User: My target is a DUF6916 domain-containing protein from the Rhizobium/Agrobacterium group: MTFDLSTLNASMFQANIGADFQLVDGSGAEISVRLIECRENPKGAMPGAGRIPFSLSLEAQSETPPSFHWGHVSLLHPDQPGVGPVYATRILNPASPDRALYQIVLS

My starting design is a 75-residue minibinder: MSKEERLEEAKKKGREAIEEAVKKYKNKKEIYKNYLVILNIAAEAATGGKEVSKDEAEKRYEAFKDILLEIIKKL

A model of the two together, with the target as the first chain:
Amino acid sequence: MTFDLSTLNASMFQANIGADFQLVDGSGAEISVRLIECRENPKGAMPGAGRIPFSLSLEAQSETPPSFHWGHVSLLHPDQPGVGPVYATRILNPASPDRALYQIVLS
Amino acid sequence: MSKEERLEEAKKKGREAIEEAVKKYKNKKEIYKNYLVILNIAAEAATGGKEVSKDEAEKRYEAFKDILLEIIKKL
Repeated sequence: MTFDLSTLNASMFQANIGADFQLVDGSGAEISVRLIECRENPKGAMPGAGRIPFSLSLEAQSETPPSFHWGHVSLLHPDQPGVGPVYATRILNPASPDRALYQIVLS
Repeated sequence: MSKEERLEEAKKKGREAIEEAVKKYKNKKEIYKNYLVILNIAAEAATGGKEVSKDEAEKRYEAFKDILLEIIKKL
């Protein structure tokens, strides 16, 4: 799927906090995740960019952490067009240390 | 390794990745059009080993953005 990632903004995801998504890697492997936070970071903005950068925090729903640690993924939701490919990386999850937490940054 | 040391290592790896990535574009205009891709290349190059916190990851993207701008100014 090819589309302009620069048209995405944080407000498109705020209503979906708590919703389940799928992360899908290039092999087609799927990870069920829940969007737990959408956070803007204006300090990351490129001059002249028409969008405030934001990040999505996506918590894996599996009790056993998936083997995926970083790479490009598609982020899929049943009621919305998919987003991707985007870079996702595993980050620390202090609130739920036994569950993998992934971050996607849309600069 | 301290948070400061991890950030400096990430900046070094990110800088190297950005310097190589910008060579693939014809001019500054094309670099600006593709900055999301270039910043993600830097993030991927800096990724490895131990997971970092959400805040630390965001500071990396801030730094990569500043590094990209510095490199663009020198072209």

How does it sit on the target?

Advisor: It uses helices 2 and 3 and their connecting loop. Helix 2 lies against target Leu5, Met46, Tyr87 and Ser107, the loop meets target Trp70 and Arg90 to Leu92, and helix 3 runs past target Glu37, Arg39 and Met46. All structures and binding outcomes here are computed, not measured. Each design is made from and compared with the best so far, called the reference.

User: Would p.Ala57Asp with p.Glu58Lys bind better or worse?

Advisor: Far worse, by prediction. Binder Glu58 forms a salt bridge with target Arg39 and a hydrogen bond with target Ser55, while binder Ala57 only grazes the surface. The variant has no reliable pose. Lysine may repel the arginine, though either substitution could be responsible.

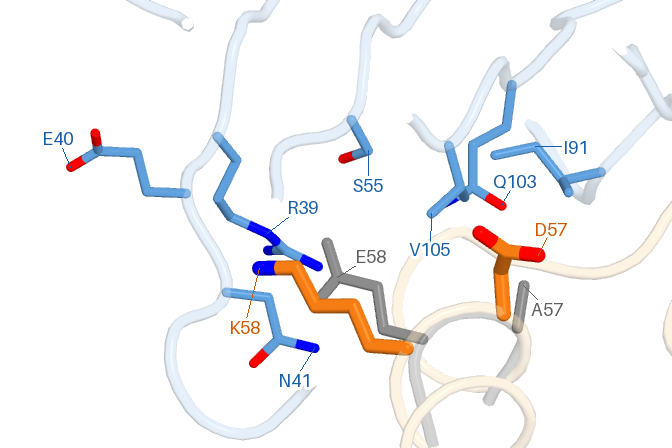
Substitutions p.Ala57Asp and p.Glu58Lys on the reference pose near target Arg39 and Gln103, with old side chains gray, new ones orange and target residues blue. Dashes in these pictures mark polar contacts in a single prediction; the text goes by what most predictions agree on, which may be fewer bonds.

User: Does p.Thr47Asn with p.Val52Leu enhance binding?

Advisor: No, predicted binding falls sharply. Binder Thr47 rests on target Trp70 and hydrogen-bonds to target Tyr87, and binder Val52 pairs backbones with target Leu92. The variant cannot be placed confidently, perhaps because larger side chains disturb the loop's fit.

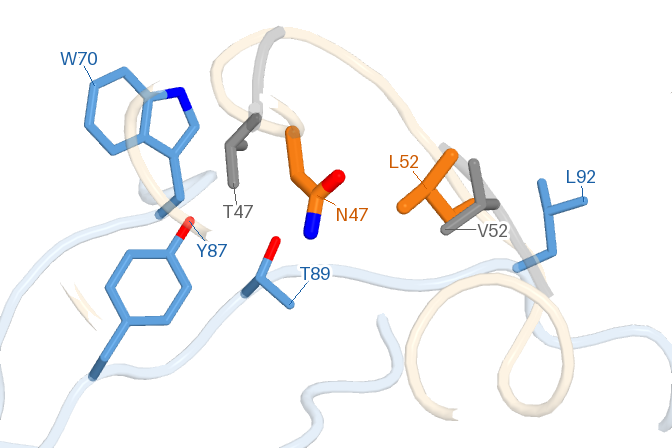
Substitutions p.Thr47Asn and p.Val52Leu with target Trp70, Tyr87 and Leu92.

User: Would you expect p.Glu58Met with p.Lys65Tyr to help engagement?

Advisor: No, I expect it to hinder engagement greatly. Methionine cannot keep the salt bridge to target Arg39, and tyrosine replaces a lysine that hydrogen-bonds to target Lys43's backbone. Either loss could matter, but no dependable pose emerges.

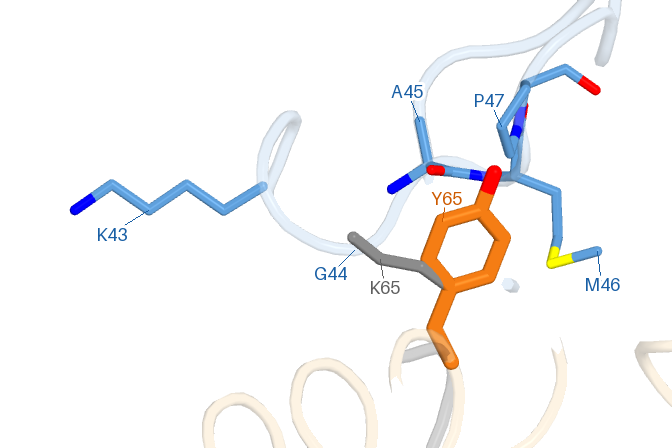
Substitution p.Lys65Tyr on the reference pose, beside target Lys43 and Met46.

User: Would p.Tyr61Arg bind better or worse?

Advisor: Much worse in the prediction, with no settled pose. Binder Tyr61 lies against target Val105, a nonpolar partner that probably suits a ring better than a charge.

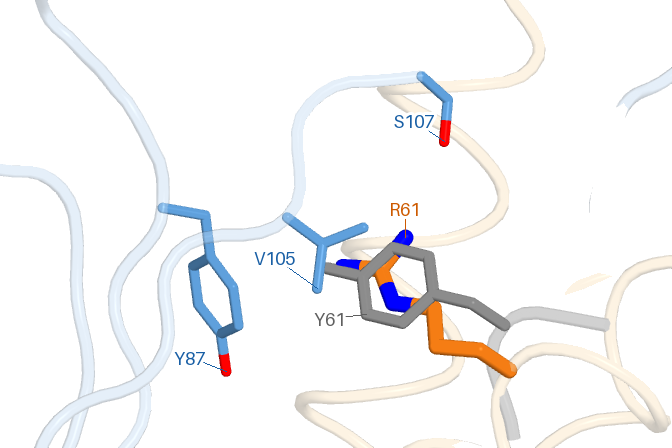
Substitution p.Tyr61Arg with target Tyr87 and Val105.

User: Does p.Ala43Met with p.Lys54Glu enhance binding?

Advisor: No, it greatly reduces modelled binding, leaving the placement uncertain. Binder Ala43 touches target Tyr87, and binder Lys54 forms a salt bridge with target Glu37. Methionine may crowd the ring, and glutamate would face a like charge.

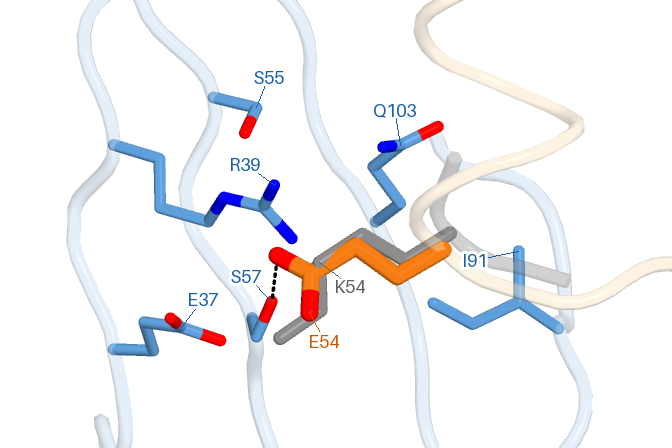
Substitution p.Lys54Glu with target Glu37 and Arg39.

User: Should p.Glu44Ile with p.Asp55Asn help engagement?

Advisor: No, predicted engagement is far poorer. Binder Glu44 leans on target Tyr87, and binder Asp55 pairs with target Arg39. Neutral asparagine forfeits that charge pairing, but the variant's contacts are unresolved.

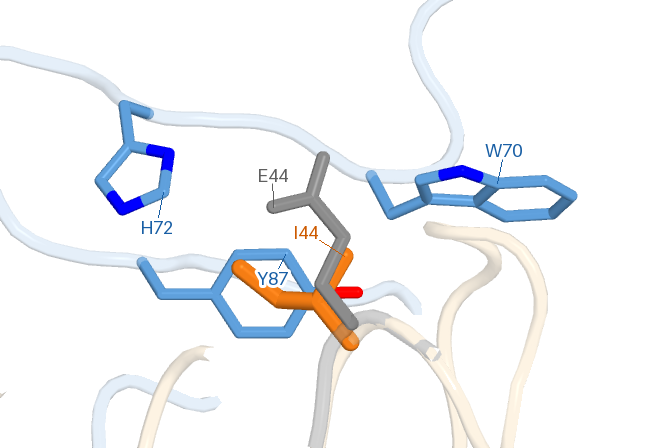
Substitution p.Glu44Ile on the reference pose, near target Trp70 and Tyr87.

User: Would p.Val37Lys with p.Ala57Asn bind better or worse?

Advisor: Far worse, as modelled. Binder Val37 has no steady target contact, and binder Ala57 just brushes target Ile91 and Gln103. The variant lacks a trustworthy pose, and these contacts do not explain why.

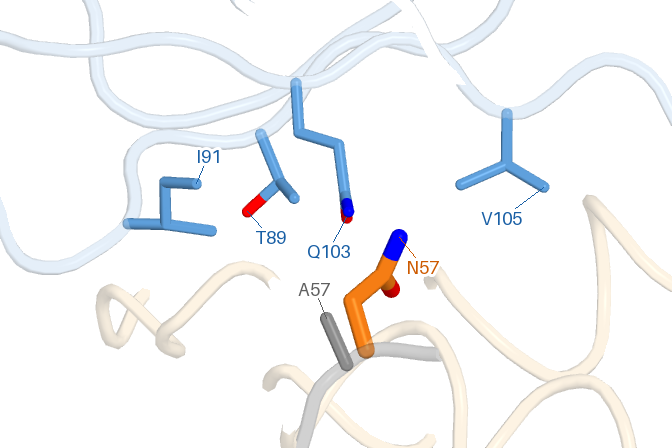
Substitution p.Ala57Asn on the reference pose, near target Ile91 and Gln103.

User: Does p.Glu44Tyr enhance binding?

Advisor: No, computed binding drops steeply, with no convincing pose. The bulky ring may not fit where binder Glu44 meets target Tyr87.

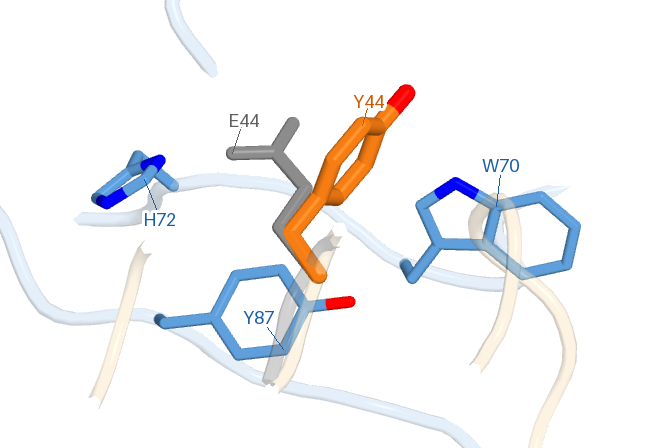
Substitution p.Glu44Tyr on the reference pose, near target His72 and Tyr87.

User: Would you expect p.Ala43Ile with p.Tyr61Phe to help?

Advisor: No, I expect much weaker engagement. Branched isoleucine may crowd target Tyr87, while phenylalanine removes a hydroxyl from the ring beside target Val105. The pose is uncertain, and the effects cannot be separated. The starting design remains the reference.

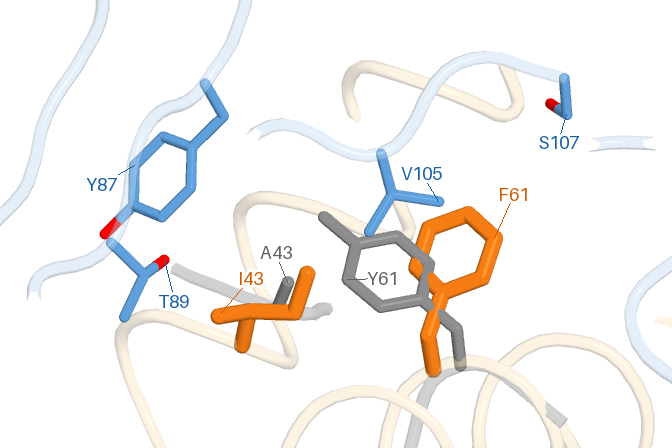
Substitutions p.Ala43Ile and p.Tyr61Phe with target Tyr87 and Val105.

User: Would p.Glu51Tyr with p.Ala57Gln bind better or worse?

Advisor: Far better, by prediction, so this becomes the reference. Binder Tyr51 gives up a salt bridge to target Arg90 but hydrogen-bonds to it and to target His69, still packing along target Arg90 to Leu92. Binder Gln57 rests against target Thr89 and Gln103, where alanine hardly reaches, and binder Lys54 gains a backbone hydrogen bond to target Gln103. Fuller surface coverage probably helps, though neither substitution earns the credit alone.

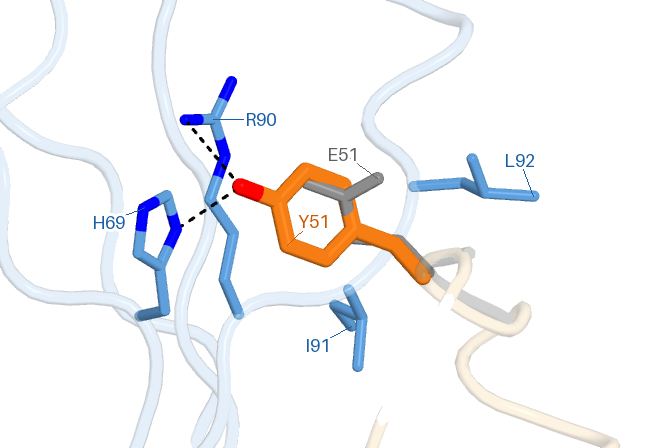
Substitution p.Glu51Tyr with target His69 and Arg90.

User: Does p.Glu44Leu with p.Glu62Gln enhance binding?

Advisor: No, it strongly reduces predicted binding. Binder position 44 shifts from target Tyr87 to Trp70, position 62 loses its hydrogen bond to target Asn41, and binder Lys54 loses its new backbone bond. Both glutamates may help seat the helices.

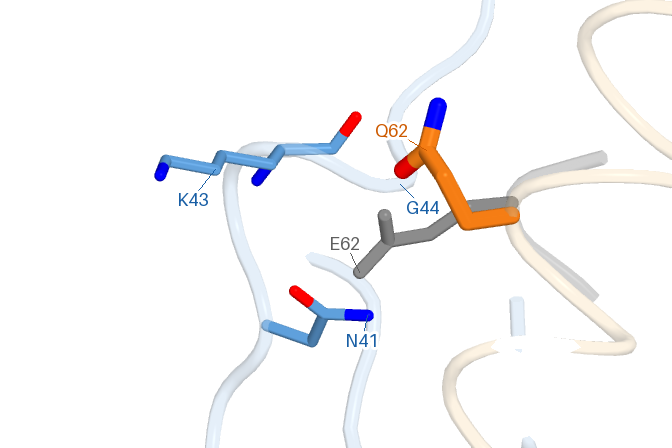
Substitution p.Glu62Gln with target Asn41 and Lys43.

User: Should p.Leu36Gln help engagement?

Advisor: No, it is predicted to hinder it severely, leaving no reliable pose. Binder Leu36 nestles against target Leu5, Ser6 and Ser107, where a polar amide probably replaces nonpolar packing poorly.

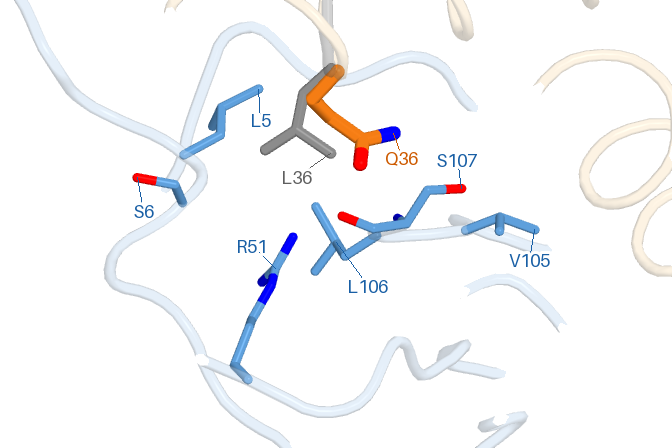
Substitution p.Leu36Gln on the reference pose, near target Leu5 and Ser107.

User: Would p.Leu36Met bind better or worse?

Advisor: Better, as modelled, and it is carried forward. Methionine keeps leucine's partners, suggesting that a flexible nonpolar chain suits this patch. Elsewhere, binder Tyr51 gains contact with target Trp70, while binder Gln57 loses its packing against target Thr89.

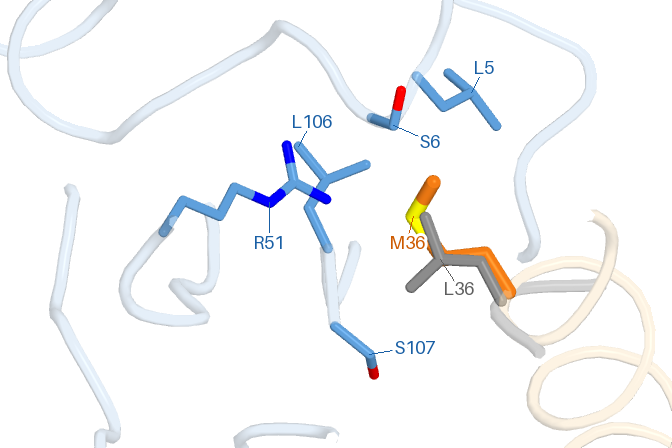
Substitution p.Leu36Met with target Leu5, Ser6 and Ser107.

User: Does p.Glu9Leu with p.Ile41Ala enhance binding?

Advisor: Yes, it enhances predicted binding, and both join the reference. Neither position, in helices 1 and 2 respectively, steadily touches the target before or after. Binder Tyr35 gains a hydrogen bond to target Arg51, and binder Met36 loses contact with target Ser6. The benefit may be indirect, through how the helices settle.

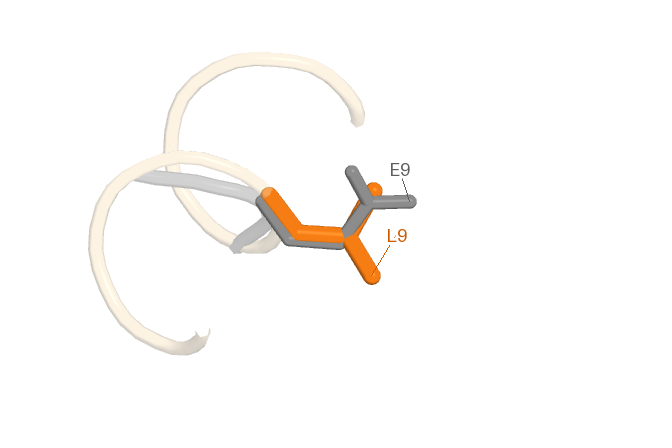
Substitution p.Glu9Leu, with no target residue close enough to draw.

User: Would you expect p.Thr47Ser with p.Tyr51Asp to help?

Advisor: No, I expect a large loss of engagement. Binder Ser47 lacks threonine's hydrogen bond to target Tyr87 and only skims target Trp70. Binder Asp51 restores the salt bridge to target Arg90 but loses target His69 and Trp70. Charge pairing apparently cannot offset these combined losses.

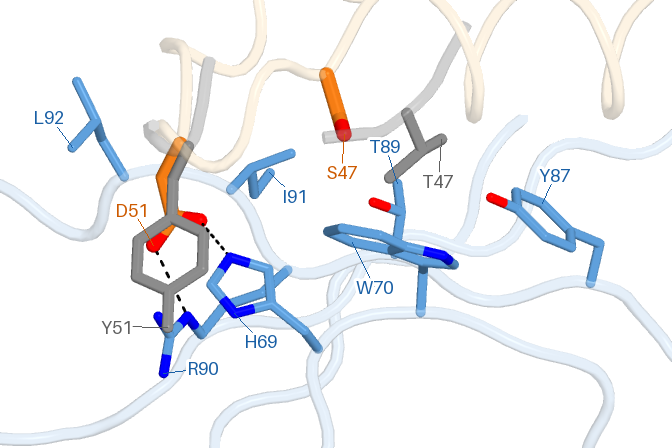
Substitutions p.Thr47Ser and p.Tyr51Asp with target Trp70, Tyr87 and Arg90.

User: Would p.Asn40Ser with p.Leu68Ile bind better or worse?

Advisor: Worse, by prediction. The shorter serine scarcely reaches target Tyr87, where asparagine packs, and isoleucine loses leucine's contact with target Met46. Binder Tyr35 also loses its bond to target Arg51. Side-chain reach and shape plausibly matter here.

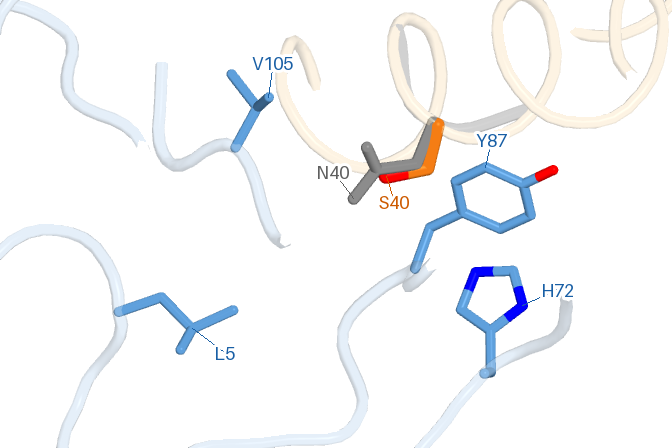
Substitution p.Asn40Ser with target His72 and Tyr87.

User: Does p.Glu62Tyr with p.Lys65Leu enhance binding?

Advisor: No, computed binding is much weaker. Both new side chains touch the target, but the hydrogen bonds to its Asn41 and its Lys43 backbone disappear. Packing alone seems a poor replacement.

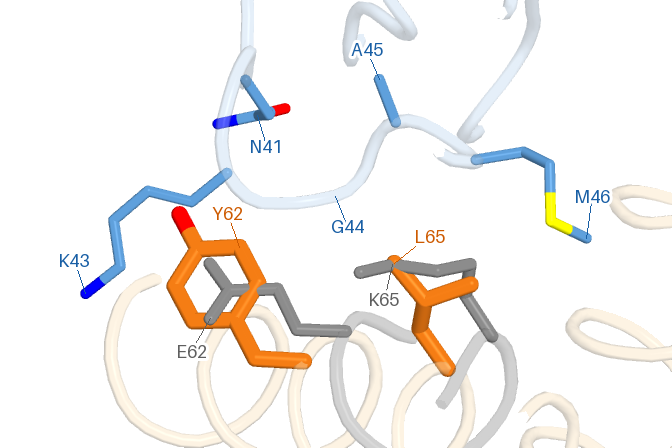
Substitutions p.Glu62Tyr and p.Lys65Leu with target Asn41, Lys43 and Met46.

User: Should p.Lys54Asn help engagement?

Advisor: No, it is expected to hinder it greatly. Asparagine hydrogen-bonds to target Arg39, Ser57 and Gln103 and removes a positive charge near that arginine. However, the salt bridge to target Glu37 vanishes, along with some contacts of binder Tyr35 and Tyr51. Lysine's charge and reach appear to be worth more.

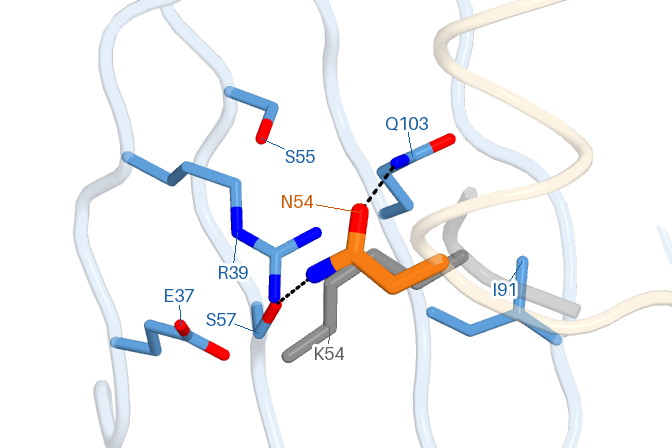
Substitution p.Lys54Asn with target Glu37, Arg39 and Ser57.

User: Which design is best overall?

Advisor: The one carrying p.Glu9Leu, p.Leu36Met, p.Ile41Ala, p.Glu51Tyr and p.Ala57Gln, predicted to bind far better than the start, with a confidently modelled interface: MSKEERLELAKKKGREAIEEAVKKYKNKKEIYKNYMVILNAAAEAATGGKYVSKDEQEKRYEAFKDILLEIIKKL

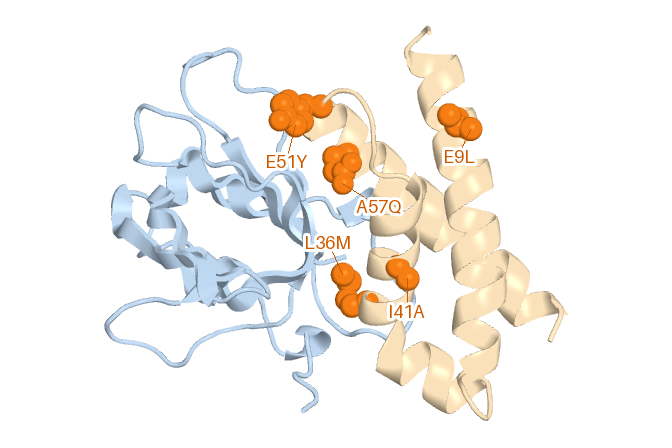
The final complex, with the target pale blue, the binder pale orange and substituted side chains as orange spheres.

User: What does this target want from a binder?

Advisor: On binder helix 3, the predictions favor matched charges and hydrogen bonds: Lys54 for target Glu37, Asp55 and Glu58 for target Arg39, Glu62 for target Asn41, and Lys65 for target Lys43's backbone. For packing, they favor binder Tyr61 on target Val105, Met36 on target Leu5, and Leu68 on target Met46. Around target Trp70 and Tyr87, they favor keeping binder Asn40, small Ala43, Glu44 and Thr47. Binder Tyr51 and Gln57 together add broad contact, and Leu9 with Ala41 seems to help indirectly.

They disfavor losing the positive charge at binder position 54, a polar amide at 36, arginine at 61 and tyrosine at 44. Removing helix 3's acidic contacts, enlarging position 43 or shrinking the loop's side chains also looks unfavorable, though that evidence comes only from paired substitutions.